Shaping an antibody against tRNA (cytidine(34)-2'-O)-methyltransferase

The starting design is an antibody Fv that meets its target, tRNA (cytidine(34)-2'-O)-methyltransferase, mainly through the heavy chain (HC), with the light chain (LC) at the edge. All structures and binding effects here are inferred by computation, not observed.

Target sequence: MQIAFYQPDIPQNLGSNFRIAACFSTKVDIIGPCGFPLTAKALRRSAMDYGPMVDVEQHDSWTSFKNSPDRKKGRLVLFTTKGATPLLETKFESGDTLLFGRESAGVPDEVHDSAQIRCVIPLNPEARSLNVSVSAAIALHEALRQTGGLPR

Starting design: VH: QVQLVQSGAEVKKPGASVKVSCKASGYNIIFKPMNWVRQAPRQGLEWMGMIFLLYQSERYAQKFKDRVTMTRDTSTSTVYMELSSLRSEDTAVYYCARLPPNAPTFTPRDYWGQGTLVTVSS VL: DIVMTQTPLSLSVTPGQPASISCRSSESLLDSNGNNVLYWYLHKPGQPPQLLIYLASNRASGVPDRFSGSGSGTDFTLKISRVEAEDVGVYYCMQGLKLPLTFGGGTKVEIK

The two are predicted to dock like this:
């Protein structure tokens, strides 16, 4: 199970995503370009005890990511409202990569059309949206629950 | 293509310090821990510590904790290991290494520098 | 610190015959995700260590099928089904579960 973030533009959200991934020992892919510098200072203000060995892969572009060996071997599951299956009706596999778009703009059509599976987290009809890091946490927990990857 | 290139061999006297460099290419050093491992003559492999910039973490084996410092220069993609108060027992080949993660991947790889011989003699 | 104990200290093997190396840890290497965080390395003179097996049982990229890893918890085994001349060197297990990372004492494999 892996999580991937398309062109992050909010450093606090990306920092929260690293914490979530570390807590669940899950590899992170960052798909550039980002809207801020990828420095330790920009992403964190203090030391953290979680996940010192958690793998993080940086890709310069979408093309670099989609052509990477690890990307090619598993399915791509895009979290989106467009043409998507509800989270609890989606069947996950341990090799899946869970892809999340930009907070304000989601993903381009090219990225959307590249996904093998499209998944949505259903919300109260009056709710606008979830923060991307909250969405990633909910999705990762359910995917790991199905695939036996949750901590004991 | 990931590559780790270390500084050259050094000869030091007891009580001196040594600073070994490890220049990384092919990835952003912030996102991967850099480990230091040494092997003294006719001995096994020994982990000294690691630096992981993403989490601002430097962790050292207890044996070296008061003598070792690991630093970096992100502008040159270089990690440094400095060992002070050198003793003859510190004569060894020193490696920097990007060790495999504990999380499953489809293509697990590790990367090692070529090694740096440090000789401590009178 | 997790102590890693390897046996035997050395092996002298006829080419084409099997070899088996044992590694025992002082604590379980099973993490909260069900992975055994144990690695096998081969160290040849004049070269850096080479990863053979990751997470107890998975062959690293480019490692021949004659190498296999097994075991769980505290007891692990590296097997070479048919030893070849290129397999000569010192084999190390390493645990990656807790800092400090620790290696076994090594097993020297030689050809008779």
């Amino acid at each position: 199970m892996q999580i991937a973030f398309y062109q992050p533009d909010i450093p606090q959200n990306l920092g929260s995503n690293f914490r979530i991934a570390a807590c669940f020992s899950t590899k992170v892919d960052i798909i550039g370009p980002c809207g801020f510098p990828l420095t330790a200072k920009a992403l964190r203000r203090s030391a953290m005890d979680y996940g010192p060995m958690v793998d993080v892969e940086q890709h310069d572009s979408w093309t670099s990511f989609k052509n990477s060996p690890d990307r090619k071997k598993g399915r791509l599951v895009l979290f989106t409202t467009k043409g998507a299956t509800p989270l609890l009706e989606t069947k996950f596999e341990s090799g899946d990569t869970l892809l999340f778009g930009r907070e304000s703009a989601g993903v381009p059509d090219e990225v959307h059309d590249s996904a093998q599976i499209r998944c949505v987290i259903p919300l109260n009809p009056e709710a606008r949206s979830l923060n991307v890091s909250v969405s990633a946490a909910i999705a990762l927990h359910e995917a790991l629950r199905q695939t036996g990857g949750l901590p004991r | 293509q990931v590559q780790l290139v270390q500084s050259g061999a050094e000869v030091k006297k007891p009580g001196a310090s040594v600073k070994v460099s490890c220049k990384a290419s092919g990835y952003n050093i912030i996102f991967k821990p850099m480990n230091w491992v040494r092997q003294a003559p006719r001995q096994g492999l020994e982990w000294m510590g690691m630096i992981f910039l993403l989490y601002q973490s430097e962790r050292y084996a207890q044996k070296f904790k008061d003598r070792v410092t690991m630093t970096r220069d992100t502008s040159t993609s270089t990690v440094y290991m400095e060992l002070s108060s050198l003793r003859s027992e510190d004569t060894a080949v020193y490696y920097c290494a990007r060790l495999p993660p504990n999380a499953p991947t489809f293509t697990p790889r590790d990367y090692w520098g070529q090694g740096t011989l440090v000789t401590v003699s009178s | 610190d997790i102590v890693m104990t390897q046996t035997p200290l050395s092996l002298s093997v006829t080419p084409g015959q099997p070899a088996s190396i044992s590694c025992r840890s002082s604590e379980s290497l099973l993490d909260s995700n069900g992975n055994n965080v144990l690695y096998w390395y081969l160290h040849k003179p004049g070269q850096p260590p080479q990863l053979l097996i990751y997470l107890a049982s998975n062959r690293a990229s480019g490692v021949p099928d004659r190498f296999s890893g097994s075991g769980s918890g505290t007891d692990f085994t590296l097997k070479i089904s048919r030893v070849e001349a290129e397999d000569v060197g010192v084999y190390y297990c390493m645990q990656g579960l807790k800092l400090p990372l620790t290696f076994g004492g090594g097993t020297k494999v030689e050809i008779k």

Numbering is sequential along each chain. HC Phe31 sits in a largely hydrophobic patch, and HC Lys32 pairs with acidic residues beside it. CDR-H2 rests against target Phe18 and Met48, while CDR-H3 reaches target Asp70 and Lys73.

What happens to affinity with arginine in place of HC Phe52 and isoleucine in place of LC Leu101? The phenylalanine, in CDR-H2, grazes target Met53 and Val54; the leucine, in CDR-L3, has no lasting contact.

Prediction: Affinity falls sharply. No reliable bound structure emerges. A charge may suit this nonpolar spot poorly, though either change could be responsible.

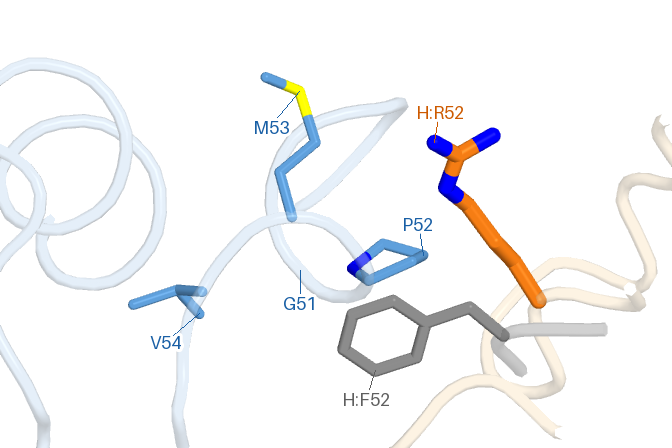
Arginine (orange) in place of HC Phe52 (gray), with target Met53 and Val54 (blue). Only one of the repeated predictions is pictured each time, with dashes for its possible hydrogen bonds; some don't hold up in repeat predictions, and the text doesn't count them.

Does methionine in place of HC Phe31, with threonine in place of HC Leu53, weaken or strengthen binding? The CDR-H1 ring lies against target Phe18, Ile30, Leu38, Val56 and Gln58; the leucine brushes target Ala40.

Prediction: It weakens binding greatly. The antibody cannot be placed with confidence, perhaps because a flexible chain fills the patch less well than a ring.

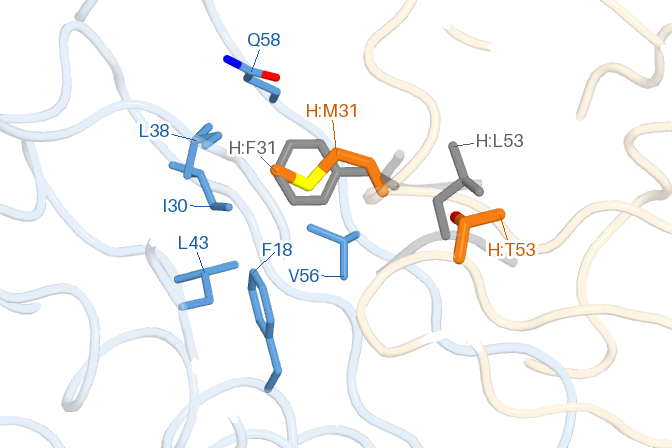
Methionine and threonine in place of HC Phe31 and Leu53, near target Phe18 and Leu38.

Is arginine in place of HC Lys32, with valine in place of HC Leu54, favourable or unfavourable? The lysine forms salt bridges with target Asp55 and Glu57 and hydrogen-bonds to the target's Val56 backbone; the leucine touches target Phe18.

Prediction: Strongly unfavourable. The complex is uncertain. Arginine keeps the charge, so its bulkier tip or valine's shorter reach may be the trouble.

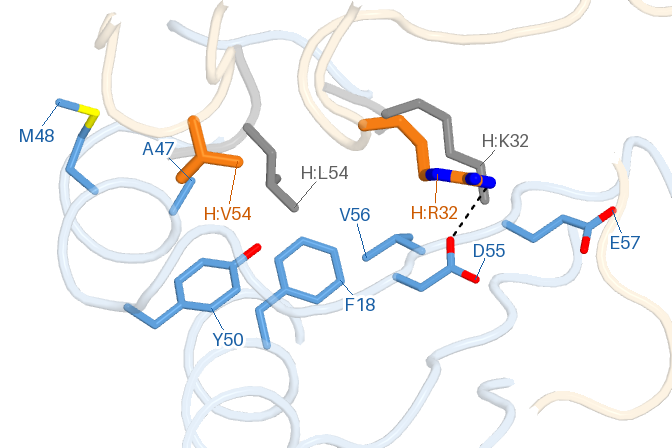
Arginine and valine in place of HC Lys32 and Leu54, near target Phe18, Asp55 and Glu57.

How does a variant fare with methionine in place of HC Phe52 and aspartate in place of HC Tyr55? These CDR-H2 rings respectively skim target Met53 and Val54 and lean on target Met48.

Prediction: It fares worse. No clear binding arrangement appears; losing aromatic surface beside nonpolar residues is a plausible cause.

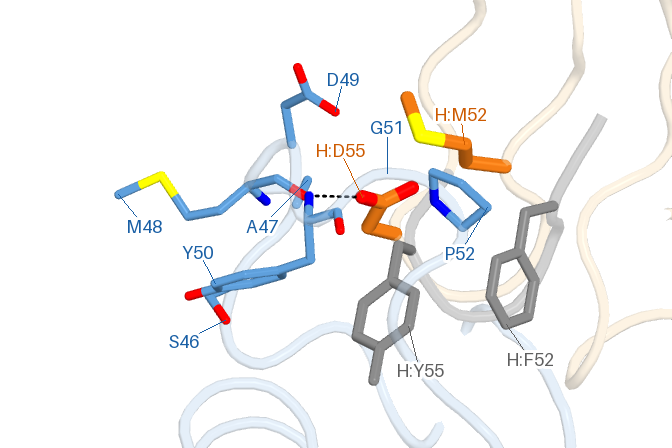
Methionine and aspartate in place of HC Phe52 and Tyr55, near target Met48 and Asp49.

Is binding better, worse or the same with valine in place of HC Tyr55 and serine in place of HC Phe106? The tyrosine meets target Met48; the phenylalanine, in CDR-H3, covers target Lys73 and Gly95.

Prediction: Far worse. The smaller side chains probably leave gaps, although there is no dependable structure to inspect.

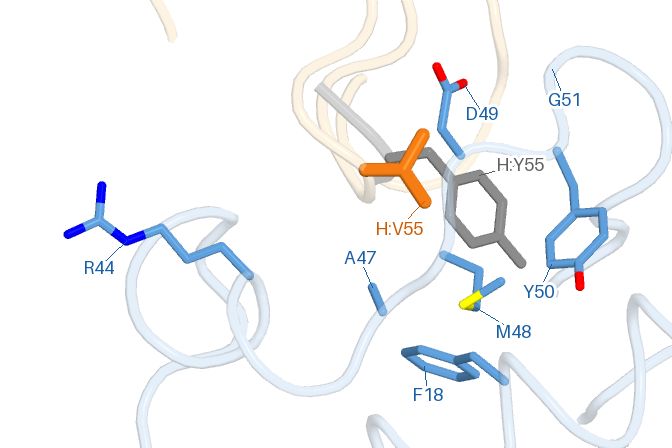
Valine in place of HC Tyr55, near target Ala47 and Met48.

Is the effect of methionine in place of both HC Phe31 and HC Leu53 positive, negative or null? The former occupies the hydrophobic patch, and the latter just reaches target Ala40.

Prediction: Strongly negative. Placement is again uncertain. Both variants with this Phe31 change suffer, which suggests the ring matters without isolating it.

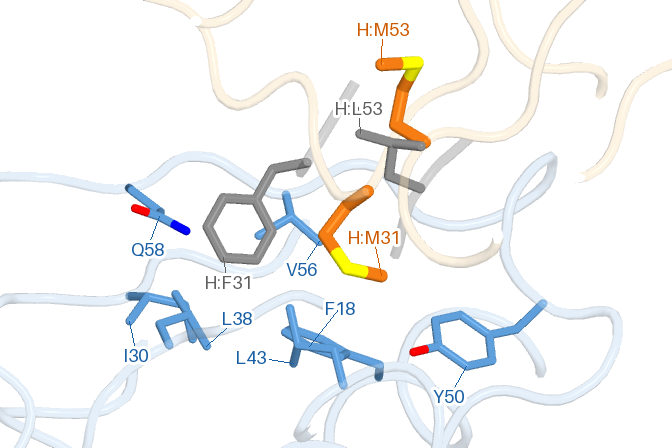
Methionines in place of HC Phe31 and Leu53, near target Phe18, Leu38 and Tyr50.

What happens to affinity with threonine in place of HC Ala103 and serine in place of HC Thr105? In CDR-H3, the alanine lightly touches target Ser25, and the threonine target Lys27 and Asp70.

Prediction: Affinity rises, and both changes carry forward. HC Ser105 hydrogen-bonds to target Asp70, while HC Thr103 skims target Ser25, Lys27, Val54 and Asp55. HC Arg59 gains a salt bridge to target Asp49, and HC Tyr55 leaves target Met48. Small hydroxyl groups seem to suit this polar surface.

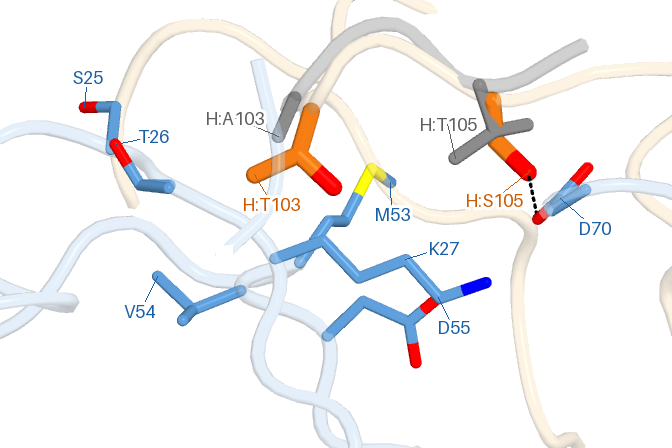
Threonine and serine in place of HC Ala103 and Thr105, near target Ser25, Asp55 and Asp70.

Does tryptophan in place of HC Phe31, with glutamate in place of HC Thr107, weaken or strengthen binding? In the best design so far, the ring's patch includes target Leu43, and the threonine has no stable contact.

Prediction: It weakens binding greatly. No convincing complex forms. Tryptophan may crowd the patch, or target Asp70 may repel the glutamate.

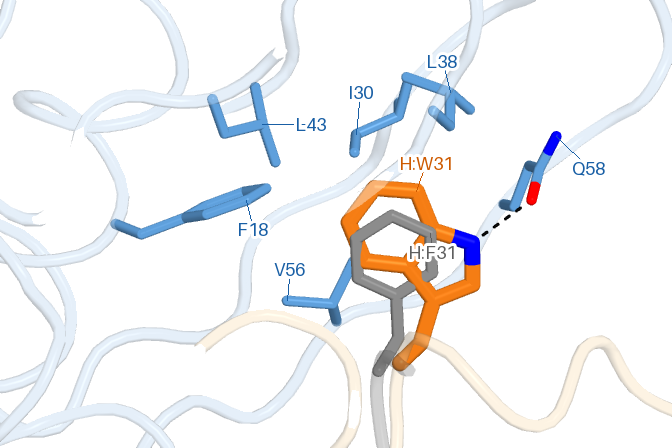
Tryptophan in place of HC Phe31, near target Phe18, Leu38 and Leu43.

Is arginine in place of LC Ser32, with phenylalanine in place of LC Asn33, favourable or unfavourable? In CDR-L1, the serine currently has no consistent partner, and the asparagine grazes target Ser25 and Gly149.

Prediction: Favourable, and both are kept. LC Arg32 makes a backbone-to-backbone hydrogen bond with target Arg152, and LC Phe33 rests on target Phe24, Ser25 and Pro151. HC Tyr55 and Thr103 gain packing, though CDR-H3 loses hydrogen bonds to target Asp70. Broader contact may explain the gain.

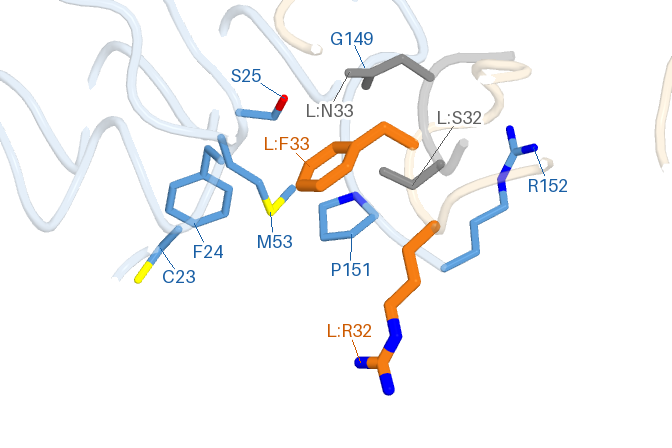
Arginine and phenylalanine in place of LC Ser32 and Asn33, near target Phe24, Pro151 and Arg152.

How does a variant fare with leucine in place of HC Tyr55 and serine in place of HC Thr103? The tyrosine now contacts target Arg45, Met48 and Val54; the threonine contacts target Ser25, Thr26 and Asp55.

Prediction: It fares much worse. Leucine touches target Met48 and Gly51, and serine hydrogen-bonds to the target's Ser25 backbone. HC Asn28 loses its bond to target Leu38. The new contacts apparently cannot replace the old.

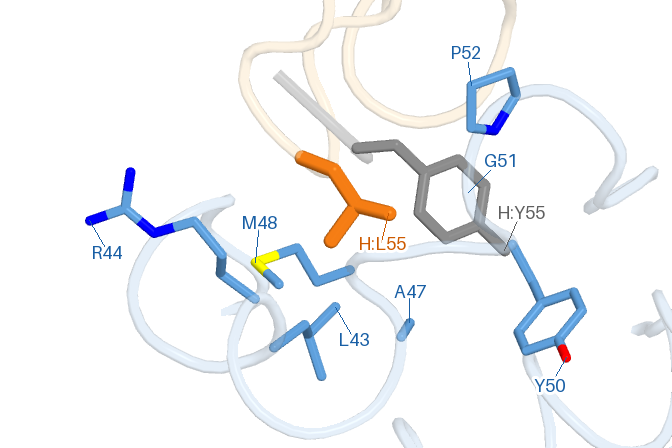
Leucine in place of HC Tyr55, near target Met48 and Gly51.

Is binding better, worse or the same with lysine in place of HC Pro101 and tryptophan in place of LC Phe33? The proline sits against target Asp55, the phenylalanine against target Phe24, Ser25 and Pro151.

Prediction: Worse. Lysine reaches target Pro52, Met53 and Asp55; tryptophan keeps the ring's partners and hydrogen-bonds to the target's Gly149 backbone. These contacts do not explain the decline, though packing lost by HC Thr103 and Phe106 might.

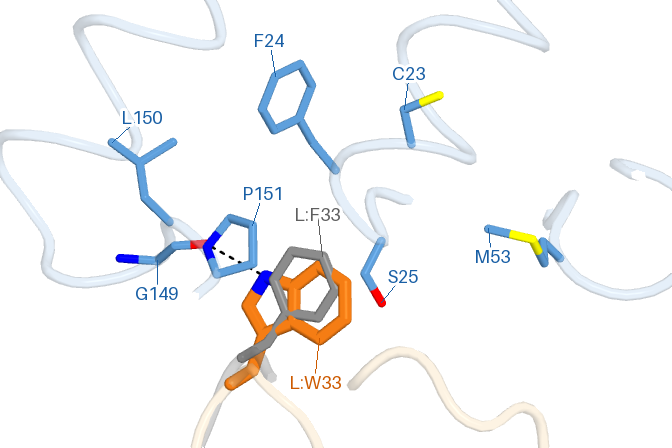
Tryptophan in place of LC Phe33, near target Phe24, Gly149 and Pro151.

Is the effect of valine in place of HC Ile30, with serine in place of HC Phe31, positive, negative or null? The isoleucine leans on target Thr39, beside the ring's hydrophobic patch.

Prediction: Strongly negative. The antibody finds no definite position, probably because small, polar serine leaves the patch unfilled, though valine may contribute.

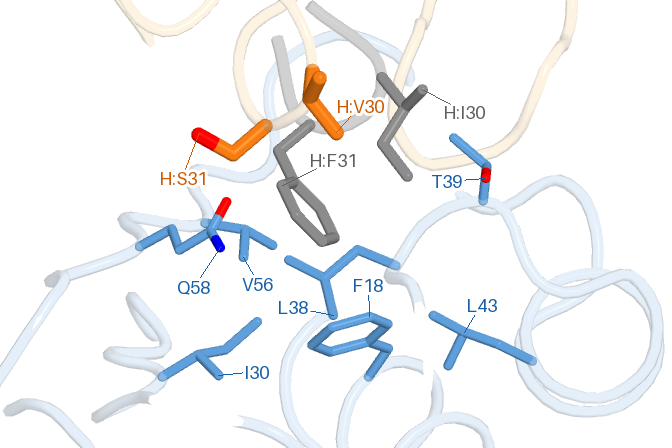
Valine and serine in place of HC Ile30 and Phe31, near target Phe18, Leu38 and Thr39.

What happens to affinity with isoleucine in place of HC Ser57 and asparagine back in place of LC Phe33? The CDR-H2 serine has no lasting contact; the ring covers target Phe24, Ser25 and Pro151.

Prediction: Affinity rises, making this the best design so far. HC Ile57, Phe52 and Tyr55 gather around target Met53, and the tyrosine gives up target Met48 while bonding to the target's Val54 backbone. LC Asn33 hydrogen-bonds to target Ser25 and still touches target Pro151. Enclosing the nonpolar methionine plausibly helps, but neither change is tested alone.

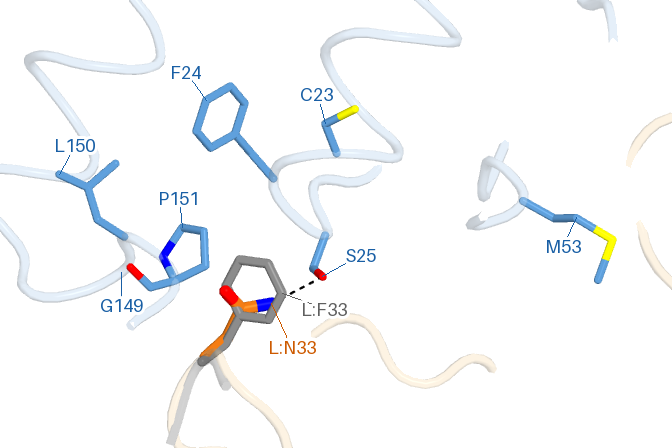
Asparagine in place of LC Phe33, near target Ser25 and Pro151.

Does serine in place of HC Ile30, with leucine in place of LC Arg32, weaken or strengthen binding? The isoleucine meets target Thr39, and the arginine's backbone bonds to target Arg152.

Prediction: It weakens binding greatly. No trustworthy structure results. Leucine could in principle keep a backbone bond, so lost packing at HC position 30 is a reasonable suspect.

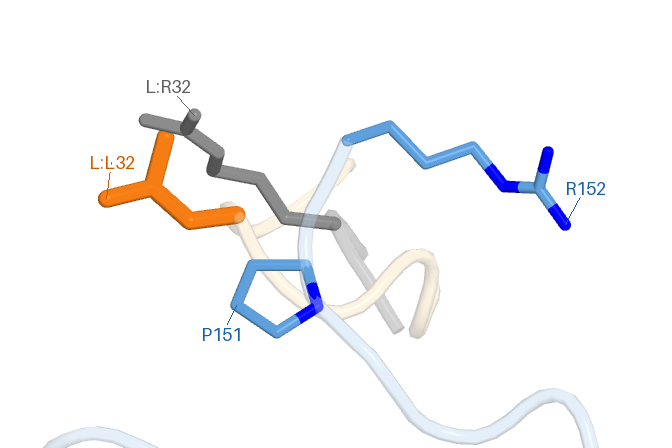
Leucine in place of LC Arg32, near target Pro151 and Arg152.

Is leucine in place of HC Ile30, with histidine in place of HC Phe106, favourable or unfavourable? The isoleucine touches target Thr39; the ring spans target Asp70, Lys73, Gly74 and Gly95.

Prediction: Neither; it looks neutral, and the changes are not kept. Leucine contacts target Leu38, Thr39 and Ala40, while histidine retains most of the ring's partners and hydrogen-bonds to the target's Gly95 backbone. Contacts lost by HC Asn28 and Ile57 may offset these gains.

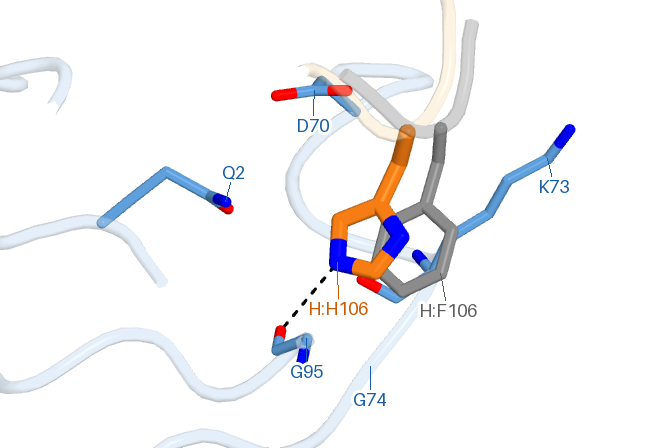
Histidine in place of HC Phe106, near target Asp70, Lys73 and Gly95.

How does a variant fare with proline in place of HC Phe52 and asparagine in place of HC Arg98? The ring presses on target Met53; the CDR-H3 arginine just reaches target Glu57.

Prediction: It fares much worse. Neither new residue holds a contact, the antibody shifts, and HC Lys32 loses its salt bridges. Proline may distort CDR-H2, or the arginine may have supported the loops.

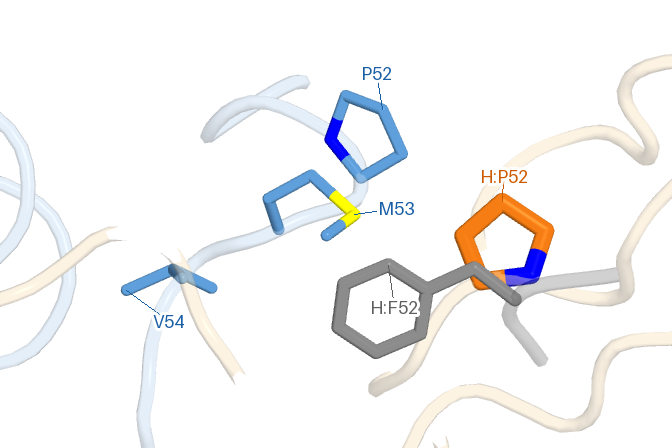
Proline in place of HC Phe52, near target Pro52, Met53 and Val54.

The best design overall carries HC Ile57, Thr103 and Ser105 together with LC Arg32. It has a confidently modelled interface and is predicted to bind far better than the start.

Final design: VH: QVQLVQSGAEVKKPGASVKVSCKASGYNIIFKPMNWVRQAPRQGLEWMGMIFLLYQIERYAQKFKDRVTMTRDTSTSTVYMELSSLRSEDTAVYYCARLPPNTPSFTPRDYWGQGTLVTVSS VL: DIVMTQTPLSLSVTPGQPASISCRSSESLLDRNGNNVLYWYLHKPGQPPQLLIYLASNRASGVPDRFSGSGSGTDFTLKISRVEAEDVGVYYCMQGLKLPLTFGGGTKVEIK

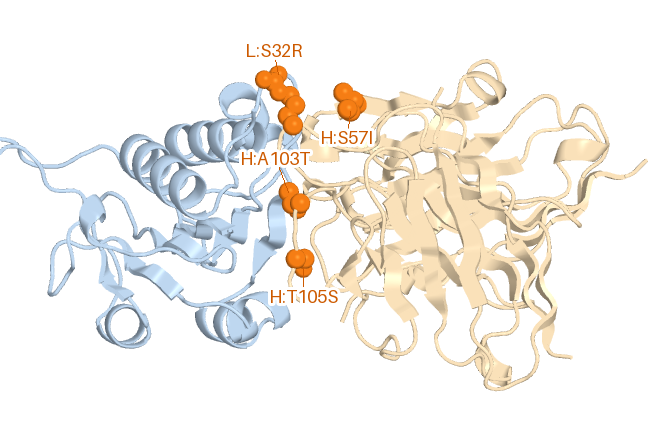
The final complex, with the target pale blue, the binder pale orange and side chains that differ from the start as orange spheres.

Although paired changes blur individual credit, the predictions favour a CDR-H1 anchor: phenylalanine at HC 31 in the hydrophobic patch, isoleucine or leucine at HC 30, and lysine at HC 32 facing target Asp55 and Glu57. In CDR-H2, they favour HC Leu54 against target Phe18, with rings at HC 52 and 55 and isoleucine at HC 57 around target Met53.

Elsewhere they favour proline at HC 101, threonine and serine at HC 103 and 105 for hydrogen bonds to target aspartates, and a flat ring at HC 106. LC Arg32 and Asn33 suit the region by the target's C-terminus. The predictions argue against resizing HC Phe31, removing the heavy chain's interface rings, or trading its nonpolar contacts for small polar or charged side chains.